# Swapping side chains on a minibinder for an EthD family reductase

The surface in question, on an EthD family reductase from Solirubrobacter, spans a partly acidic helix, a second helical patch and neighbouring loops. A 64-residue minibinder covers it with two helices.

Target sequence: MIRGIHIVVAQPPPGVSDAEFNRWYDAHLDEILSVKGFRSARRFQLEPVVGEAGLPHRFICVYETDGDPREAVAELERAGMGSRDSYADLKDSDAGALPLPEWWDQVQFASWNGQPLGEERHGPRA

Starting binder: SEVDRLRELARDAFEEHVRLRNIYEKNKDKGSPEFVKLMHDKAKAAYRNFWSIIEALHAAERAQ

All structures and changes in binding here are computed, and none is confirmed by measurement. Each round alters the incumbent, the best design so far, and is compared with it. Swaps are always in the binder, and their effects cannot be separated when they come together.

## Round 1: R19D+K44Q

There is reason to expect that R19D+K44Q makes binding stronger. On helix 1, R19 has no steady partner, whereas D19 forms a salt bridge with target R78. On helix 2, K44 rests against target S93, while Q44 hydrogen-bonds to the target's D94 backbone and touches A95. The pose shifts, and binder R11 reaches the backbone of target F38. Better charge matching plausibly helps, and this variant becomes the incumbent.

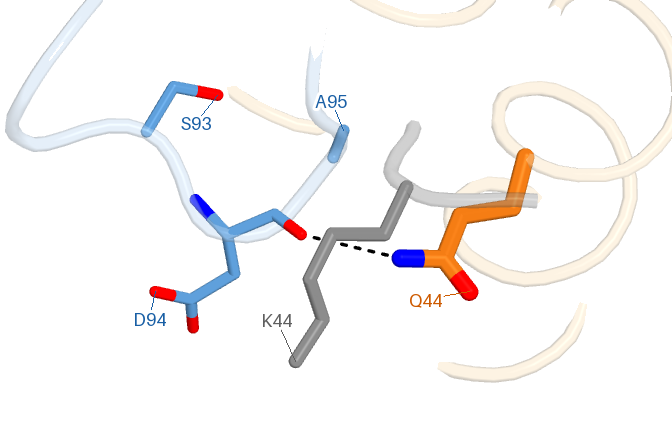
K44Q beside target S93, D94 and A95, with the old side chain gray, the new one orange and target residues blue. Here and below, any dashes link polar atoms that lie close in one sampled model; the text goes by what most predictions agree on, which may be fewer bonds.

## Round 2: F14W+D19V+Y47V+I54N

Due to F14W+D19V+Y47V+I54N, the predicted interaction is severely undermined. No reliable pose emerges, so only the old contacts offer clues. Valine cannot keep the salt bridge to target R78, and would hardly match Y47's reach along target G96 to L98. F14's seat against target V35 and M81 may also be too tight for tryptophan.

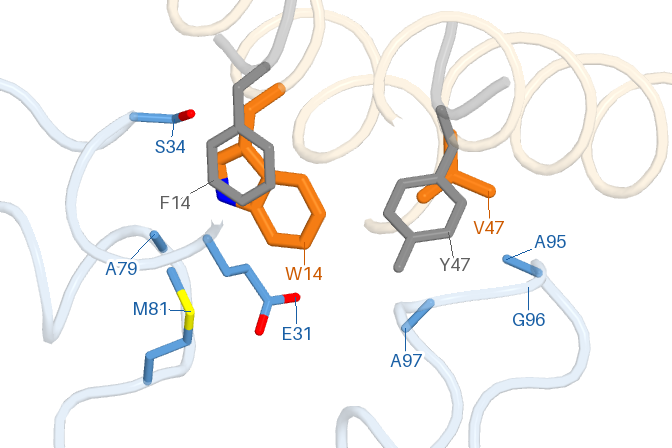
F14W and Y47V with target S34, M81, G96 and A97.

## Round 3: N49D+F50W

By the model's reckoning, N49D+F50W binds more weakly than the incumbent. Position 49 has no steady contact before or after. F50 lies against target E31 and S34, while W50 lies against D30 and E31 and hydrogen-bonds to S34. Binder E15 loses its salt bridge to target R78. Added negative charge near an acidic surface might hurt, but the contacts do not settle the cause.

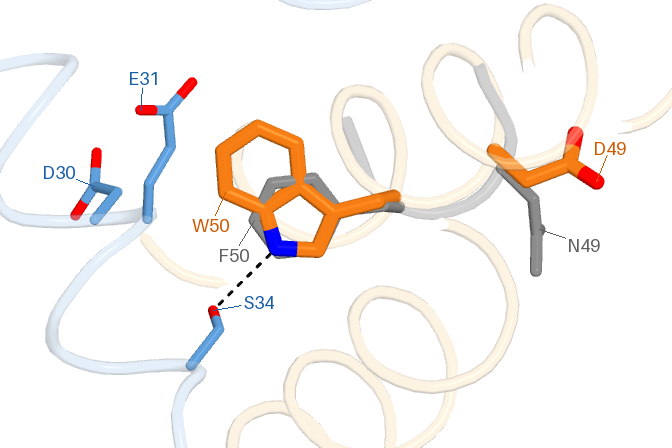
F50W and N49D with target D30, E31 and S34.

## Round 4: A10E+E15F+Y24F+H40R

For A10E+E15F+Y24F+H40R, the computed binding call is much weaker, and the binder cannot be placed with confidence. Phenylalanines remove the charge that pairs E15 with target R78 and the hydroxyl that links Y24 to target D94. Either loss could contribute, as could replacing H40 beside target D94 and A95.

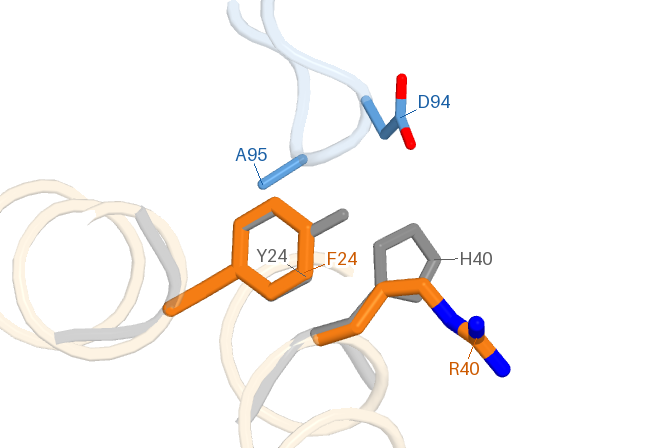
H40R and Y24F near target D94 and A95, with the variant laid onto the earlier pose.

## Round 5: H40L+F50W+W51R+E61R

The predicted affinity of H40L+F50W+W51R+E61R comes out ahead of the incumbent's. R51 trades tryptophan's packing on the acidic helix for a salt bridge with target E31. R61 pairs with target D30, where E61 had no partner, and binder R7 joins it. L40 keeps histidine's contact with target D94 and A95, without the hydrogen bond.

W50 again bonds to target S34, so round 3's setback may reflect its context. Positive charge facing the acids is a likely benefit, and all four swaps carry forward.

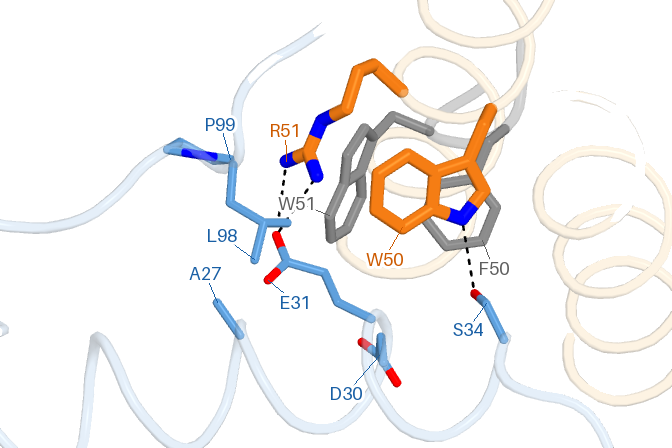
F50W and W51R with target D30, E31, S34, L98 and P99.

## Round 6: R7N+A10L+D19R+A43Q

With R7N+A10L+D19R+A43Q, the modelled complex seems more loosely bound. L10 gains contact with target L33 and S34, and Q43 bonds to the backbone of target A95, where the alanines made only glancing contact. However, N7 and R19 abandon salt bridges to target D30 and R78, which probably outweighs those gains.

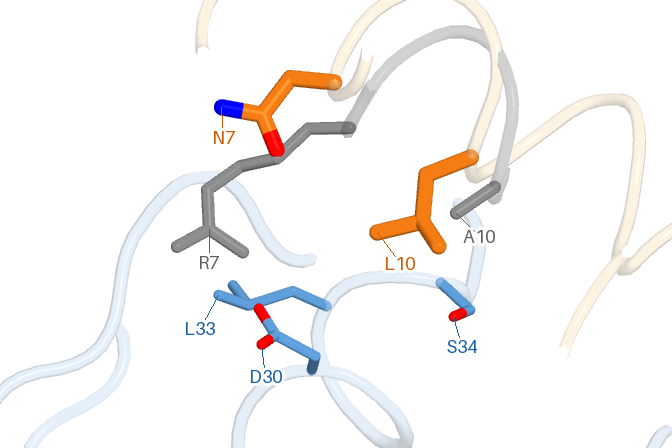
A10L and R7N with target D30, L33 and S34.

## Round 7: Y47F+H58R

There is reason to expect that Y47F+H58R leaves binding about the same. F47 gives up tyrosine's hydrogen bond to the backbone of target A97 and settles against target Y87 and L90. R58 exchanges histidine's bond to target D30 for a salt bridge with E31. Gains and losses may cancel, and the incumbent stays.

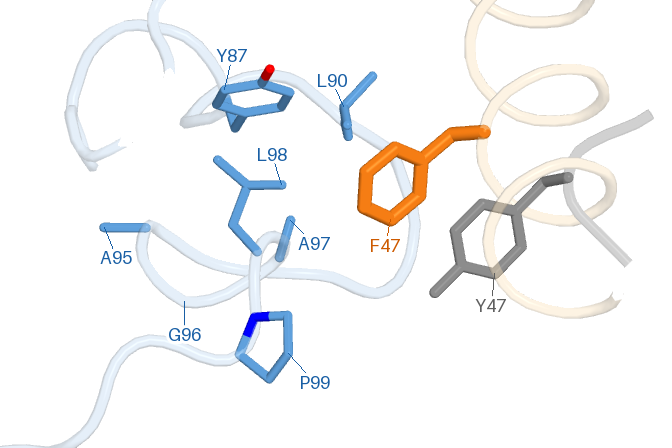
Y47F with target Y87, L90, G96 and A97.

## Round 8: V18A+Y47F+I54G+R61L

Due to V18A+Y47F+I54G+R61L, the computed interaction is badly weakened, leaving no trustworthy pose. The swaps trim V18's contact with target R78 and A79, and remove both I54's side chain and R61's charge beside target D30. Glycine may also loosen helix 2. Y47F was tolerated in round 7, so suspicion falls mainly on the others.

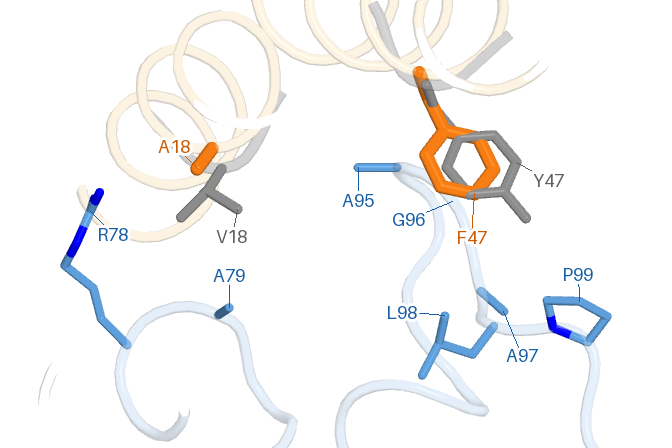
Y47F and V18A near target R78, A79 and A97, with the variant laid onto the earlier pose.

## Round 9: A10L+V18Y+Y47I+L57Y

By the model's reckoning, A10L+V18Y+Y47I+L57Y is a far weaker binder, with no dependable placement. Tyrosines may crowd the spots where V18 meets target R78 and A79 and L57 meets target D30. I47 also lacks the ring that lay along target G96 and A97.

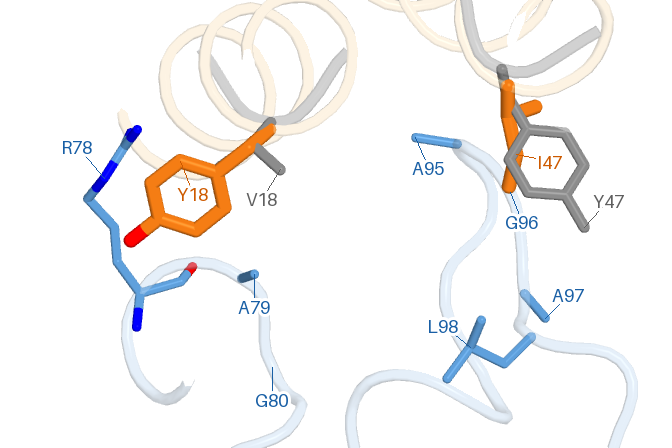
Y47I and V18Y near target R78, A79, G96 and A97, with the variant laid onto the earlier pose.

## Round 10: V18A+R21M+W50H+L57R

The predicted call on V18A+R21M+W50H+L57R is a large loss of binding. A18 no longer reaches target R78, M21 loses arginine's hydrogen bond to the backbone of target A79, and H50 keeps only target E31. The pose moves, and R57 gains a salt bridge to target D30 as binder R7 loses its own. That exchange apparently cannot offset the thinner packing.

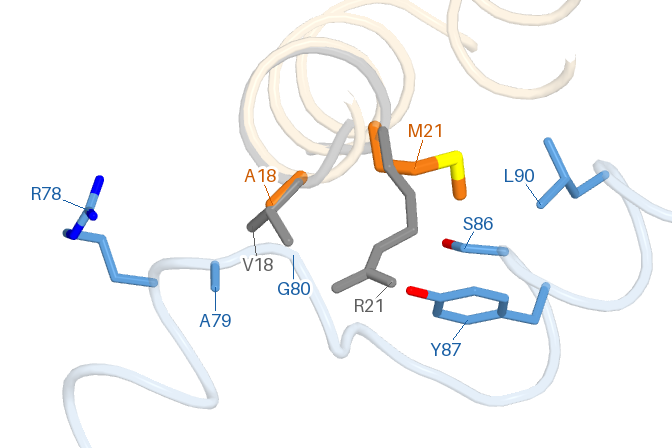
R21M and V18A near target R78, A79, S86 and L90, with the old binder laid onto the new pose.

## Round 11: N22L+I54L

Set against the incumbent, the computed affinity of N22L+I54L comes out ahead. N22 only brushes target R78, whereas L22 packs against it, plausibly using the arginine's nonpolar stem. L54 touches target D30 just as I54 did. Leucine also favors helices more than either residue it replaces, which may help. This is the new incumbent.

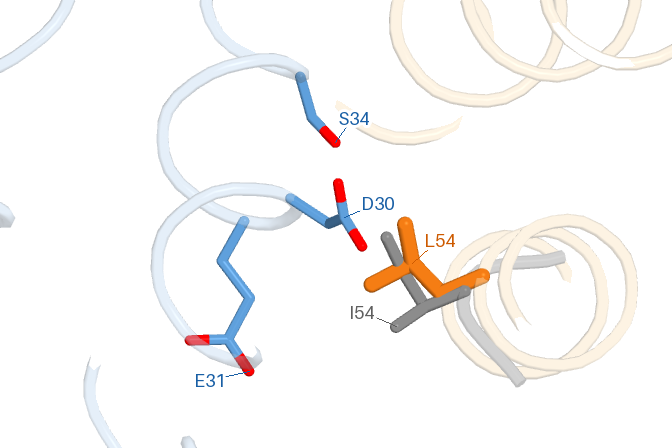
I54L with target D30, E31 and S34.

## Round 12: R11Y+R61N

With R11Y+R61N, the predicted complex seems less tightly bound. Y11 leans on target V35 and K36, but loses arginine's salt bridge to target D66 and hydrogen bond to the F38 backbone. N61 lets go of target D30. Both sites appear to prefer a long, positive side chain.

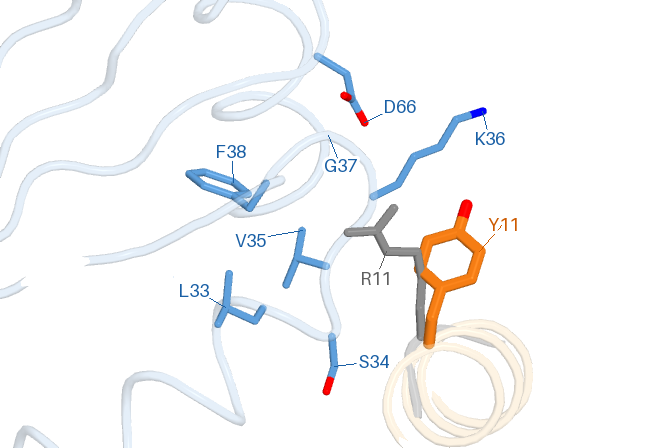
R11Y with target V35, K36, F38 and D66.

## Round 13: L40T+W50N

There is reason to expect that L40T+W50N makes binding much weaker. T40 scarcely reaches target D94 and A95. N50 keeps the hydrogen bond to target S34 but loses the ring's packing, suggesting that the bond alone is insufficient. Binder R7 and R11 also lose their salt bridges.

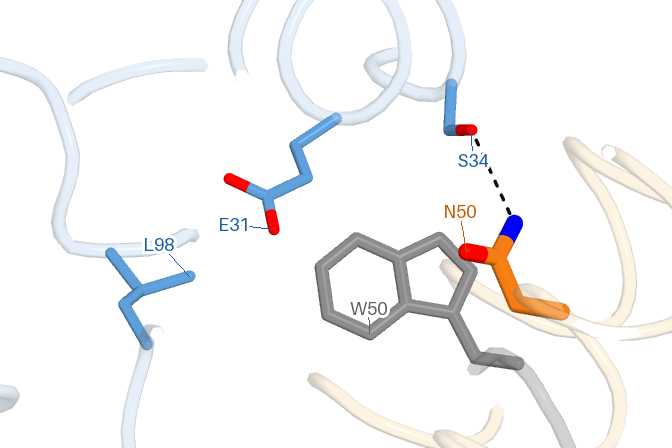
W50N with target E31, S34 and L98.

## Round 14: L40A+R51W

Due to L40A+R51W, the modelled interaction is heavily undermined. A40 only grazes target A95, where leucine covered both it and D94. W51 still touches target P99 but cannot form a salt bridge with E31. Reduced packing and lost charge pairing may both count.

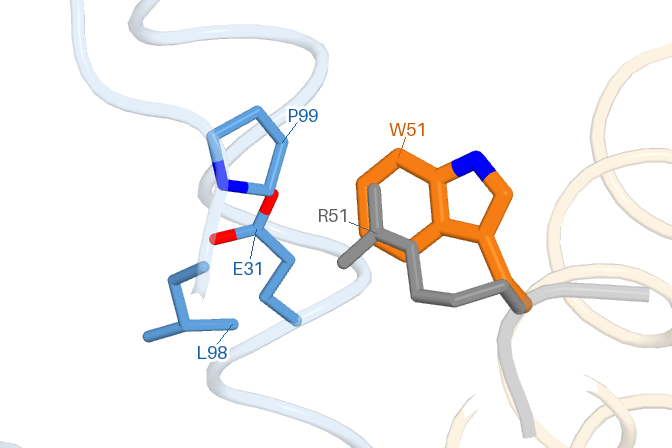
R51W with target E31, L98 and P99.

## Round 15: H17I+H58Y

By the model's reckoning, H17I+H58Y binds far more weakly. I17 loses histidine's contact with target A95, and Y58 loses the hydrogen bond to target D30. The pose shifts and salt bridges to target D66 and R78 disappear, so the damage seems to spread beyond the swapped sites.

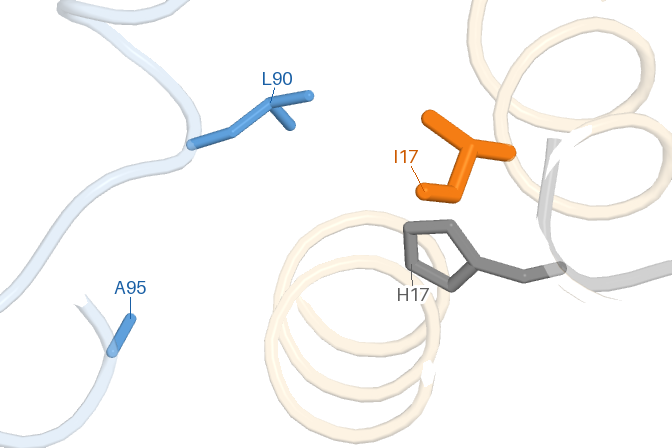
H17I with target L90 and A95.

## Round 16: A10Q+R61Y

For A10Q+R61Y, the computed call is weaker binding. Q10 adds hydrogen bonds to target S34 and the D30 backbone, which alanine cannot make with its side chain. Y61 gives up the salt bridge to target D30, and binder R11 parts from target D66. The new bonds seem to be poor compensation.

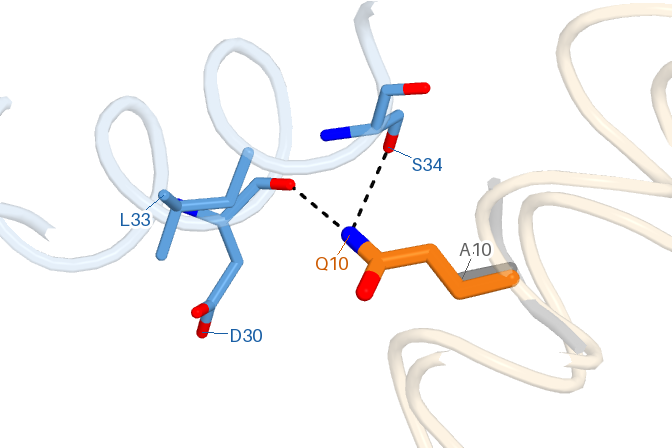
A10Q with target D30, L33 and S34.

## Round 17: A10Y+H58V

The expected affinity of A10Y+H58V comes out far behind the incumbent's. Y10 adds packing on target L33 and S34, while V58 cannot hydrogen-bond to target D30. Binder R7 and R11 both lose their salt bridges, perhaps because bulk at position 10 disturbs these neighbours.

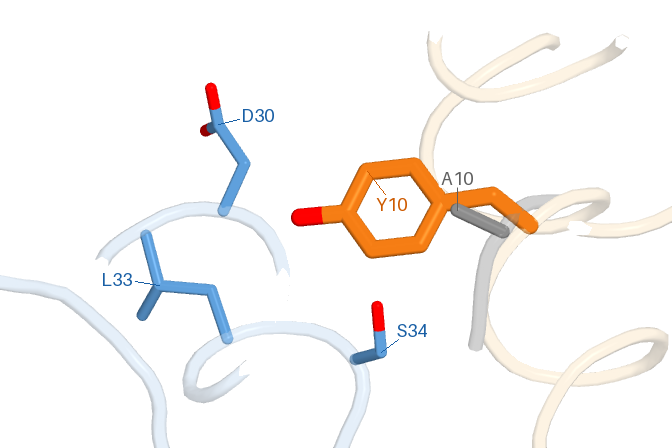
A10Y with target D30, L33 and S34.

## Round 18: A10F+E15R+D19Q+L54F

With A10F+E15R+D19Q+L54F, the modelled complex seems much looser. F10 presses on target D30 and E31, F54 moves from target D30 to A27, and R15 finds the backbone of target S34. Meanwhile Q19 drops the salt bridge to target R78, and binder R11 loses target F38 and D66. Again, new contacts appear unable to replace charge pairs.

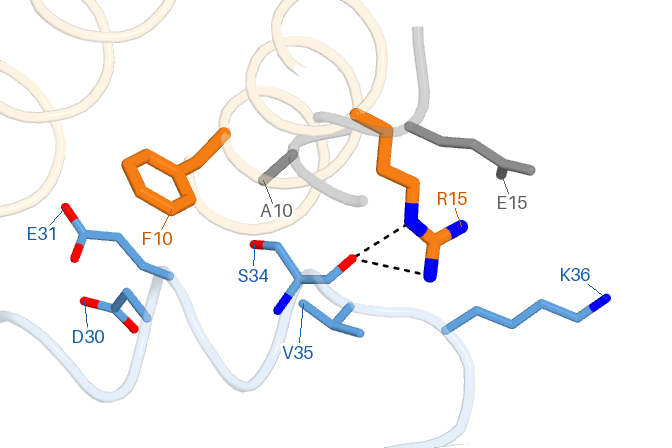
E15R and A10F with target D30, E31 and S34.

## Round 19: R11A+R21I+Y47E+R61D

There is reason to expect that R11A+R21I+Y47E+R61D weakens binding greatly, and no credible pose is found. The swaps remove arginines that hold target D66, A79 and D30, along with the ring beside target G96 and A97. D61 would probably also repel target D30.

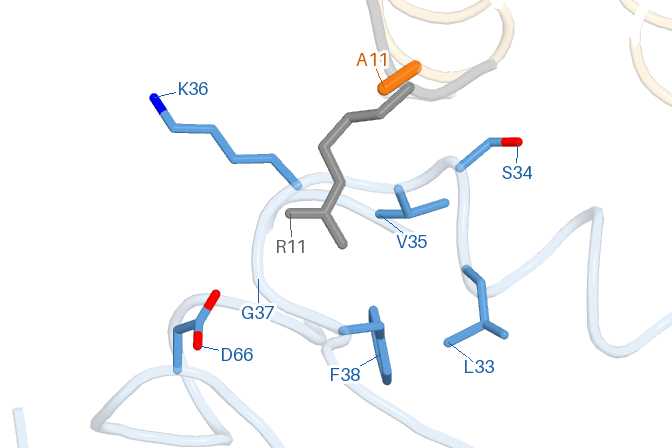
R11A with target S34, F38 and D66.

## What this target wants from a binder

The best design is that of round 11, carrying R19D+N22L+H40L+K44Q+F50W+W51R+I54L+E61R. It has a confidently modelled interface and is predicted to bind far better than the start.

Final binder: SEVDRLRELARDAFEEHVDLRLIYEKNKDKGSPEFVKLMLDKAQAAYRNWRSILEALHAARRAQ

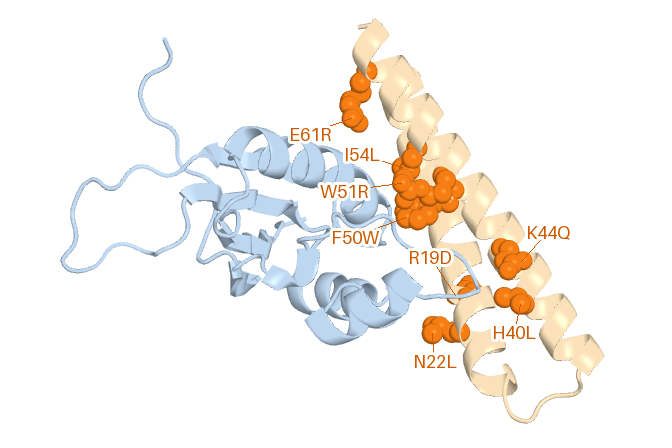
The final complex, with the target pale blue, the binder pale orange and side chains that differ from the start as orange spheres.

The predictions favor matched charges. Binder R7 and R61 pair with target D30, R51 with target E31, R11 with target D66, and D19 with target R78. Position 58 appears to need a partner for the acidic helix, either histidine or, in one combination, arginine.

They also favor close nonpolar packing. Binder F14 sits against target V35, A79 and M81, V18 and L22 against target R78, and L54 and L57 against target D30. Binder W50 supplies both a broad ring and a hydrogen bond at target S34. The target's loop from D94 to A97 is held by binder H17, L40 and an aromatic residue at 47, with hydrogen bonds from Y24 and Q44, while binder R21 bonds to the backbone of target A79.

The predictions argue against shrinking positions 18, 40 or 50, enlarging A10, and giving up salt bridges for extra contact elsewhere. Because every round combines swaps, these preferences are inferences from patterns across variants.